# Mutations in a minibinder against the Agarivorans CdiI protein

A lone histidine sits in a loop of the binding site on the CdiI immunity protein domain-containing protein from Agarivorans sp. Toyoura001. Before it comes a helix rich in basic residues and tyrosines, and after it a series of acidic side chains.

Target sequence: MSDKLLRYFMRTYFHQDWMEEFTSATDVVRDFALNESKDTVRGLISEINVLLASETISERYLIEIGGNYSPEVDGLSASEWLEAILAQVEKSEISQNQEQ

Starting minibinder, 88 residues: MSEEEVILLYKLDVIEDLRKLFSRFGLGDVDIRIEAEEEDGDEEYTVEIEVKGMPPEQKPEIYRELRKLAHNLAQKINKLVTIEIRNV

Folding the sequences together gives this model.
């Protein structure tokens, strides 16, 4: 099971100064979805879907993934955070498709 | 050229690009290292950066460019690369 892109996302976007760059965890996801290549974004979606299907996601797993964001501070479980990432990526794709 | 030698050349290129990036923002007091650790039978790389005095208004652009450089390295060597910054 690959989690390379989730580790990249969490460690690189939720850096020590992330709240100076972004206003919320949702804004981090939005920035990722809009500014990374489509292959990278699709790869993250694929990793998350596999992880969610495994039903083995825990808060310990996210701690080991890394980064300076704990979903607990926003009242989210580990799986709820992963689902929130998917939802925000989909919302960002809908906005891009409305540019006509 | 061996895989190890190719990876070394890409690491040196990234370090040079990082120094140019920080120099573009007037930041010359920067220490950059790229460390490797074994994870699940593969190597993971961390770009460790120590820097003084990043202006707050420039941080978003600096971090965006850092992510681009790290991701490009990751693609070239087919390994996980992440960034850790320490303000000193």

The binder's second helix faced the histidine and the acidic residues, while its third strand lay along the basic helix. Each candidate was made from the template, the best design up to that point. All structures and binding outcomes were predicted by computer, and none was measured.

## T82I

Under T82I, the predicted interface became stronger, and the candidate became the template. Both threonine and isoleucine, on the binder's third strand, rested against target Y8 and R11. Isoleucine lacks the hydroxyl and probably better suited the aromatic ring and the arginine's hydrocarbon stem.

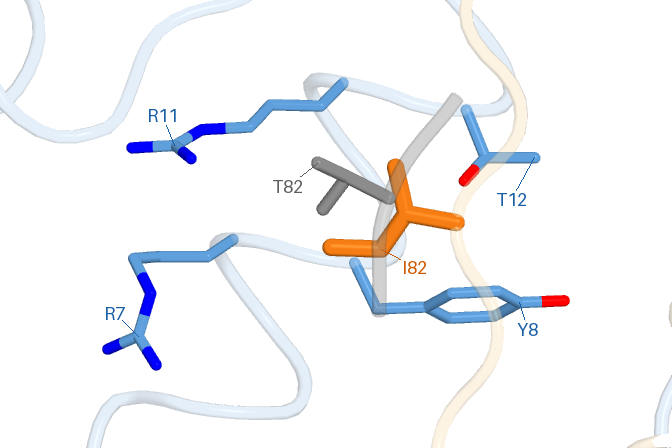
T82I, with the old side chain gray, the new one orange, and target R7, Y8, R11 and T12 blue. Only one of the repeated predictions is pictured each time, with dashes for its possible hydrogen bonds; the text follows the consensus of the predictions, so the two can differ.

## E39H and P56K

E39H with P56K yielded a binder predicted to grip more firmly, and both were kept. On the first strand, histidine preserved the glutamate's packing against target R7 and added hydrogen bonds to target D3 and R7. Position 56, in the second helix, only grazed target E20 before and after. The new bonds may have helped, but neither mutation was tested alone.

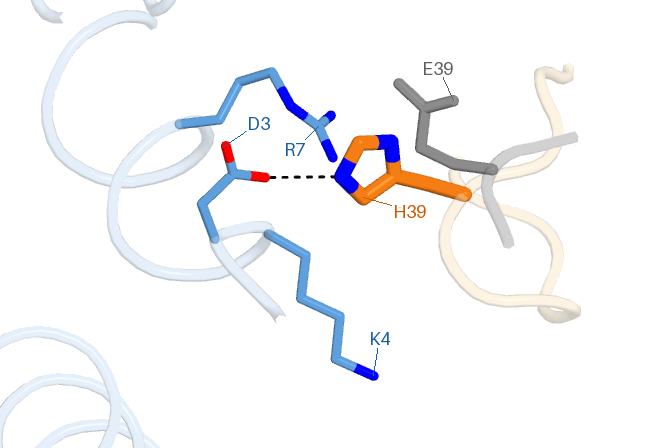
E39H beside target D3, K4 and R7.

## R67K

The R67K variant showed far poorer predicted binding and was discarded. From the second helix, arginine had lain against target T12 and Y13 and formed a salt bridge with E21. Lysine kept Y13, lost T12 and paired with target D31 instead, while binder P60 lost its packing against E21. Positive charge alone apparently could not replace the broad, flat guanidinium group.

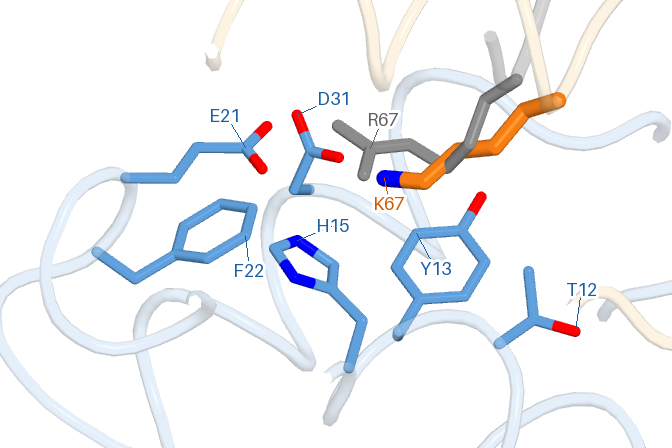
R67K among target T12, Y13, E21 and D31.

## R64T

Following R64T, the modelled complex showed impaired binding, so arginine stayed. This second-helix residue had formed a salt bridge with target D31, whereas the short, neutral threonine scarcely reached target E21. Removing a positive charge beside these acids was the likely cost.

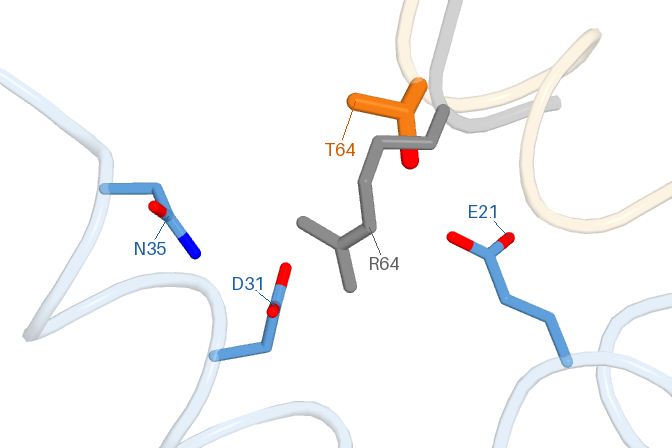
R64T near target E21, D31 and N35.

## H71R

Against the template, H71R had the advantage in predicted binding and was adopted. Histidine, in the second helix, had hydrogen-bonded to target Y8 and E36. Arginine gave up Y8 but lay against E36 and formed a salt bridge with it, suggesting that a full positive charge suited this spot better.

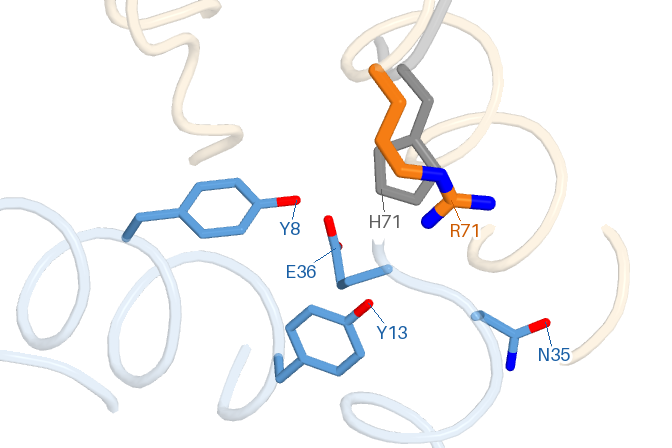
H71R with target Y8, Y13, N35 and E36.

## I82L

Under I82L, the computed interface became neither clearly stronger nor weaker, and isoleucine remained. Leucine covered the same target residues, Y8 and R11, while binder H39 picked up a hydrogen bond to target D3. Hydrophobic character seemed to matter more here than branching.

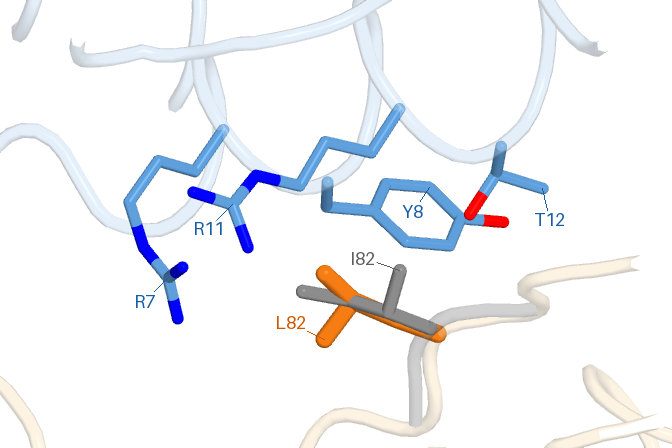
I82L against target R7, Y8, R11 and T12.

## Y63H and R64K

Y63H with R64K yielded a binder expected to grip about as firmly as the template, which was retained. In the second helix, histidine kept tyrosine's packing against target H15 and hydrogen bond to D17, losing only the packing against D17. Arginine and lysine at 64 both merely brushed target E21 in this comparison; unlike threonine, lysine preserved the charge. Elsewhere, binder K56 and R71 gained contacts with target E20 and N35, respectively.

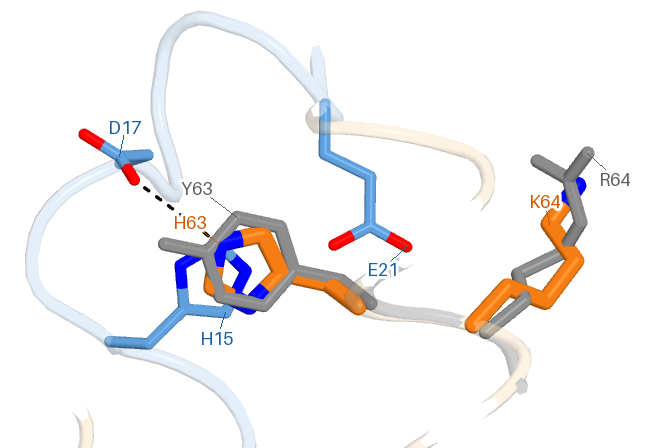
Y63H and R64K near target H15, D17 and E21.

## D42E and N87R

The variant with D42E and N87R showed essentially unchanged predicted binding and was set aside. Either acid at 42, on the second strand, paired with target K4. On the third strand, arginine exchanged asparagine's hydrogen bonds to target Q16 and D17 for packing and a salt bridge, respectively. Binder I85 gained a backbone hydrogen bond to Q16, but binder E84 lost its salt bridge to target R11, so the changes may have cancelled.

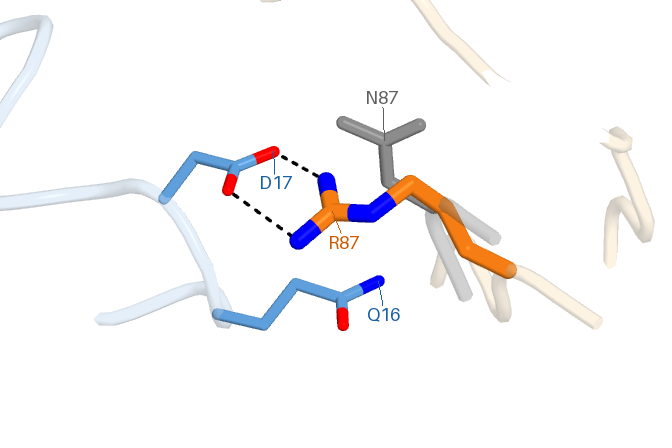
N87R beside target Q16 and D17.

## Y63H

Following Y63H alone, the complex showed about the same modelled binding, and the template stood. The smaller ring again held target H15 and hydrogen-bonded to D17 without packing against it, suggesting that tyrosine's bulk was dispensable. New contacts from binder D40 to target S2 and binder K56 to target E20 brought no evident benefit.

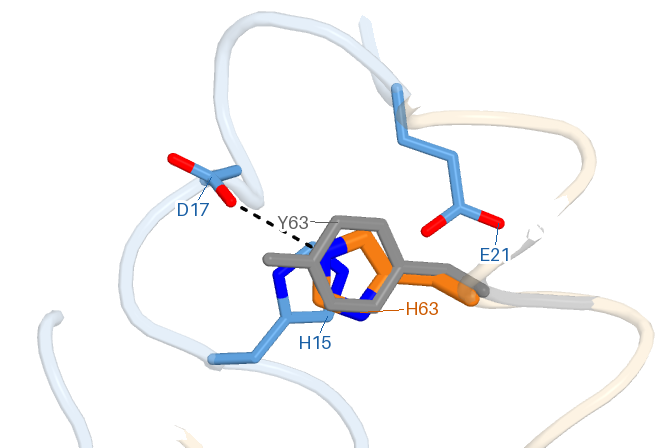
Y63H with target H15, D17 and E21.

## R67Y

Against R67Y, the template held a large advantage in predicted binding and was kept. Arginine had packed against target T12 and Y13 and bridged both E21 and D31. The variant could not be placed reliably on the target, so its contacts were unknown, although a neutral ring could not have supplied those salt bridges.

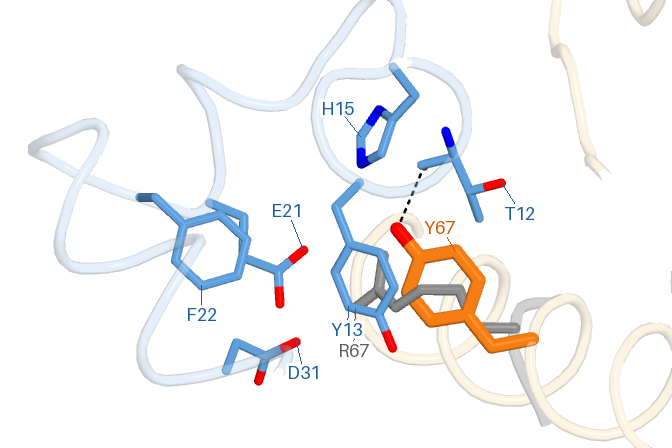
R67Y shown with target T12, Y13, E21 and D31.

## K59V, Y63H and I83L

Under K59V, Y63H and I83L, the predicted interface became stronger, and all three entered the template. Valine in the second helix kept lysine's packing against target D17 and E20 without its salt bridges. Binder H63 lost tyrosine's contacts with D17 but added a hydrogen bond to the packing against target H15. On the third strand, leucine kept a backbone hydrogen bond to target T12 and newly packed against it. Binder K56 and I82 also gained packing against target E20 and R7, respectively. Y63H alone had been neutral, but the gain could not be assigned to any single mutation.

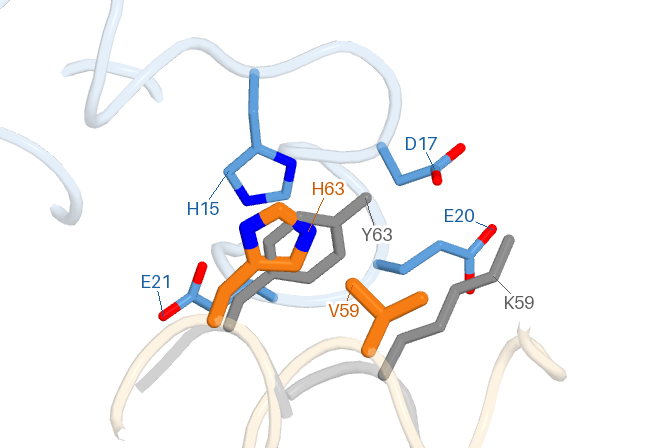
K59V and Y63H facing target H15, D17, E20 and E21.

## R19K and E57S

R19K with E57S yielded a binder computed to grip about as firmly, and neither was kept. These positions, in the first and second helices, made no lasting contact with the target before or after.

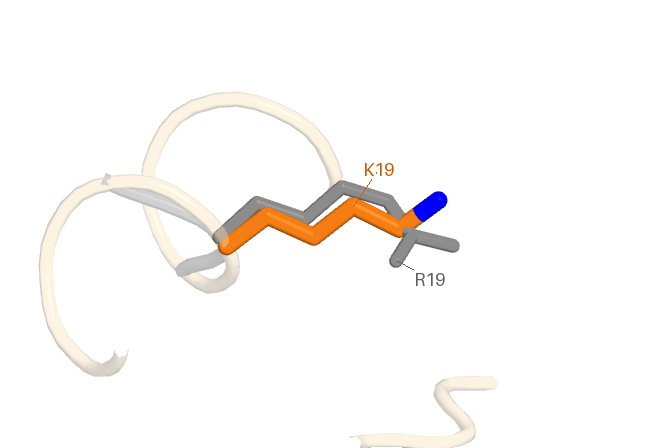
R19K, with no target residue near enough to draw.

## D42L, R71E and N87D

The variant with D42L, R71E and N87D showed far poorer predicted binding and was rejected. Leucine lost the salt bridge to target K4, and glutamate turned the one with target E36 into a meeting of like charges. Aspartate kept the backbone hydrogen bond to target Q16 but set a negative charge beside D17, formerly a hydrogen-bond partner. Binder L83 also lost hold of target T12, though binder E84 gained packing against target R11. Mismatched charges probably caused the decline, with each mutation's share unknown.

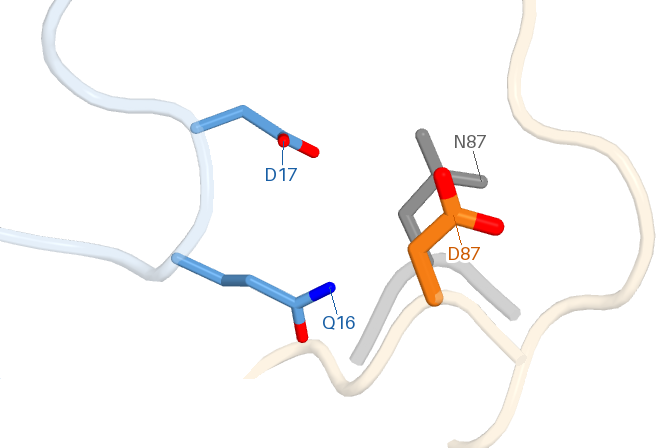
N87D beside target Q16 and D17.

## I32V

Following I32V, the complex showed practically unchanged computed binding, and isoleucine stayed. Neither side chain at this first-strand position steadily touched the target.

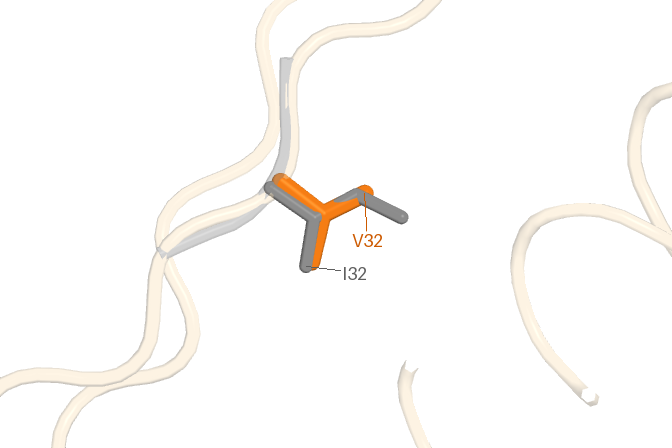
I32V, with no target residue within drawing distance.

## H63R

H63R fell far behind the template in predicted binding and was dropped. Like histidine, arginine packed against and hydrogen-bonded to target H15, but binder N87 lost its hydrogen bond to target D17. The contacts did not fully explain so large a decline; a long, charged chain may have fitted poorly where either ring was accepted.

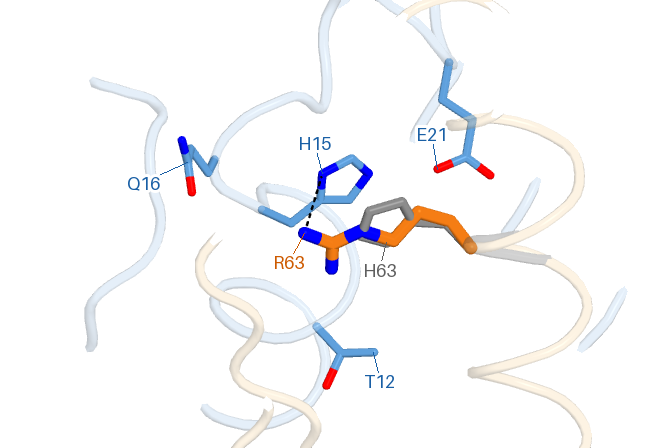
H63R among target T12, H15, Q16 and E21.

## V59L and E84K

Under V59L and E84K, the modelled interface was about as strong as before, and the template remained. Leucine, like valine, lay against target D17 and E20. Lysine on the third strand lost the salt bridge to target R11 and found no steady partner, while binder D40 approached the like-charged target D3. That bridge seemed dispensable, unless leucine compensated.

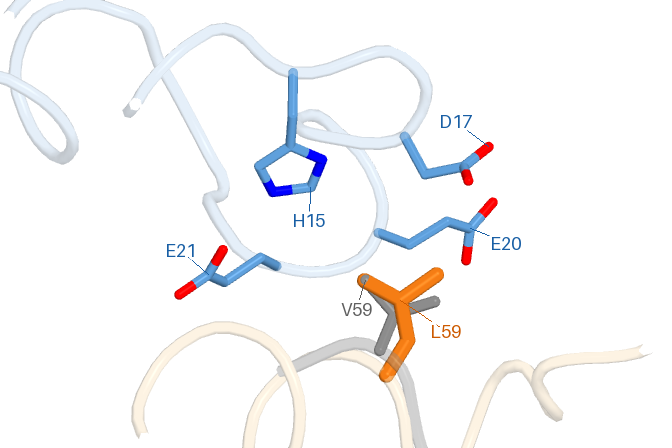
V59L near target H15, D17, E20 and E21.

## L80Q

L80Q yielded a binder expected to hold about as firmly and was not adopted. In this loop, glutamine kept leucine's packing against target K4 and Y8 and added a hydrogen bond to the K4 backbone. Any benefit may have been offset as binder H63 lost its hydrogen bond to target H15 and binder D40 neared target D3.

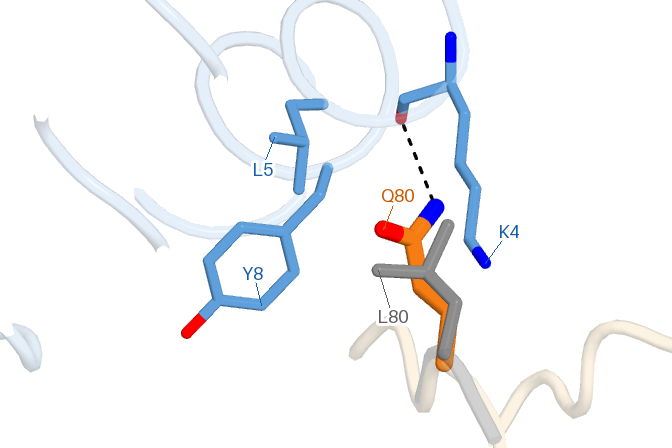
L80Q beside target K4, L5 and Y8.

## The final design and the target's preferences

The best design combined T82I, E39H, P56K, H71R, K59V, Y63H and I83L. It was predicted to bind far better than the start, with a confidently modelled interface.

Final sequence: MSEEEVILLYKLDVIEDLRKLFSRFGLGDVDIRIEAEEHDGDEEYTVEIEVKGMPKEQVPEIHRELRKLARNLAQKINKLVILEIRNV

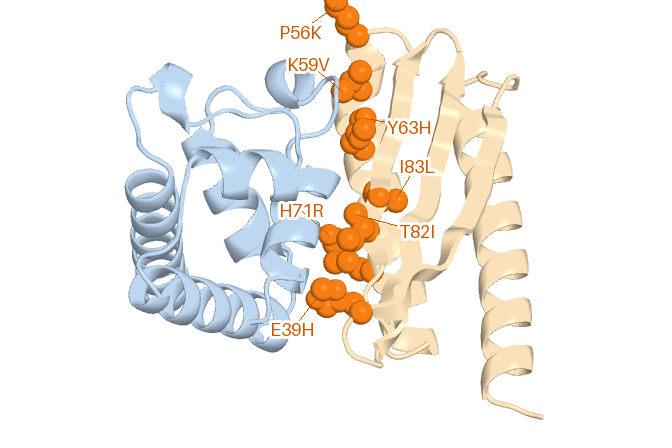
The final complex, with the target pale blue, the binder pale orange and side chains that differ from the start as orange spheres.

On the binder's second helix, the predictions favored arginine at 67 against target T12, Y13, E21 and D31, arginine at 71 opposite target E36, and a positive charge at 64. Position 63 accepted histidine or tyrosine beside target H15, and an aliphatic residue sufficed at 59. On the third strand, they favored isoleucine or leucine at 82 over target Y8 and R11, with backbone hydrogen bonds from 83 and 87 to target T12 and Q16. They disfavored lysine or tyrosine at 67, threonine at 64, arginine at 63, and the combination of acids at 71 and 87 with loss of the acid at 42.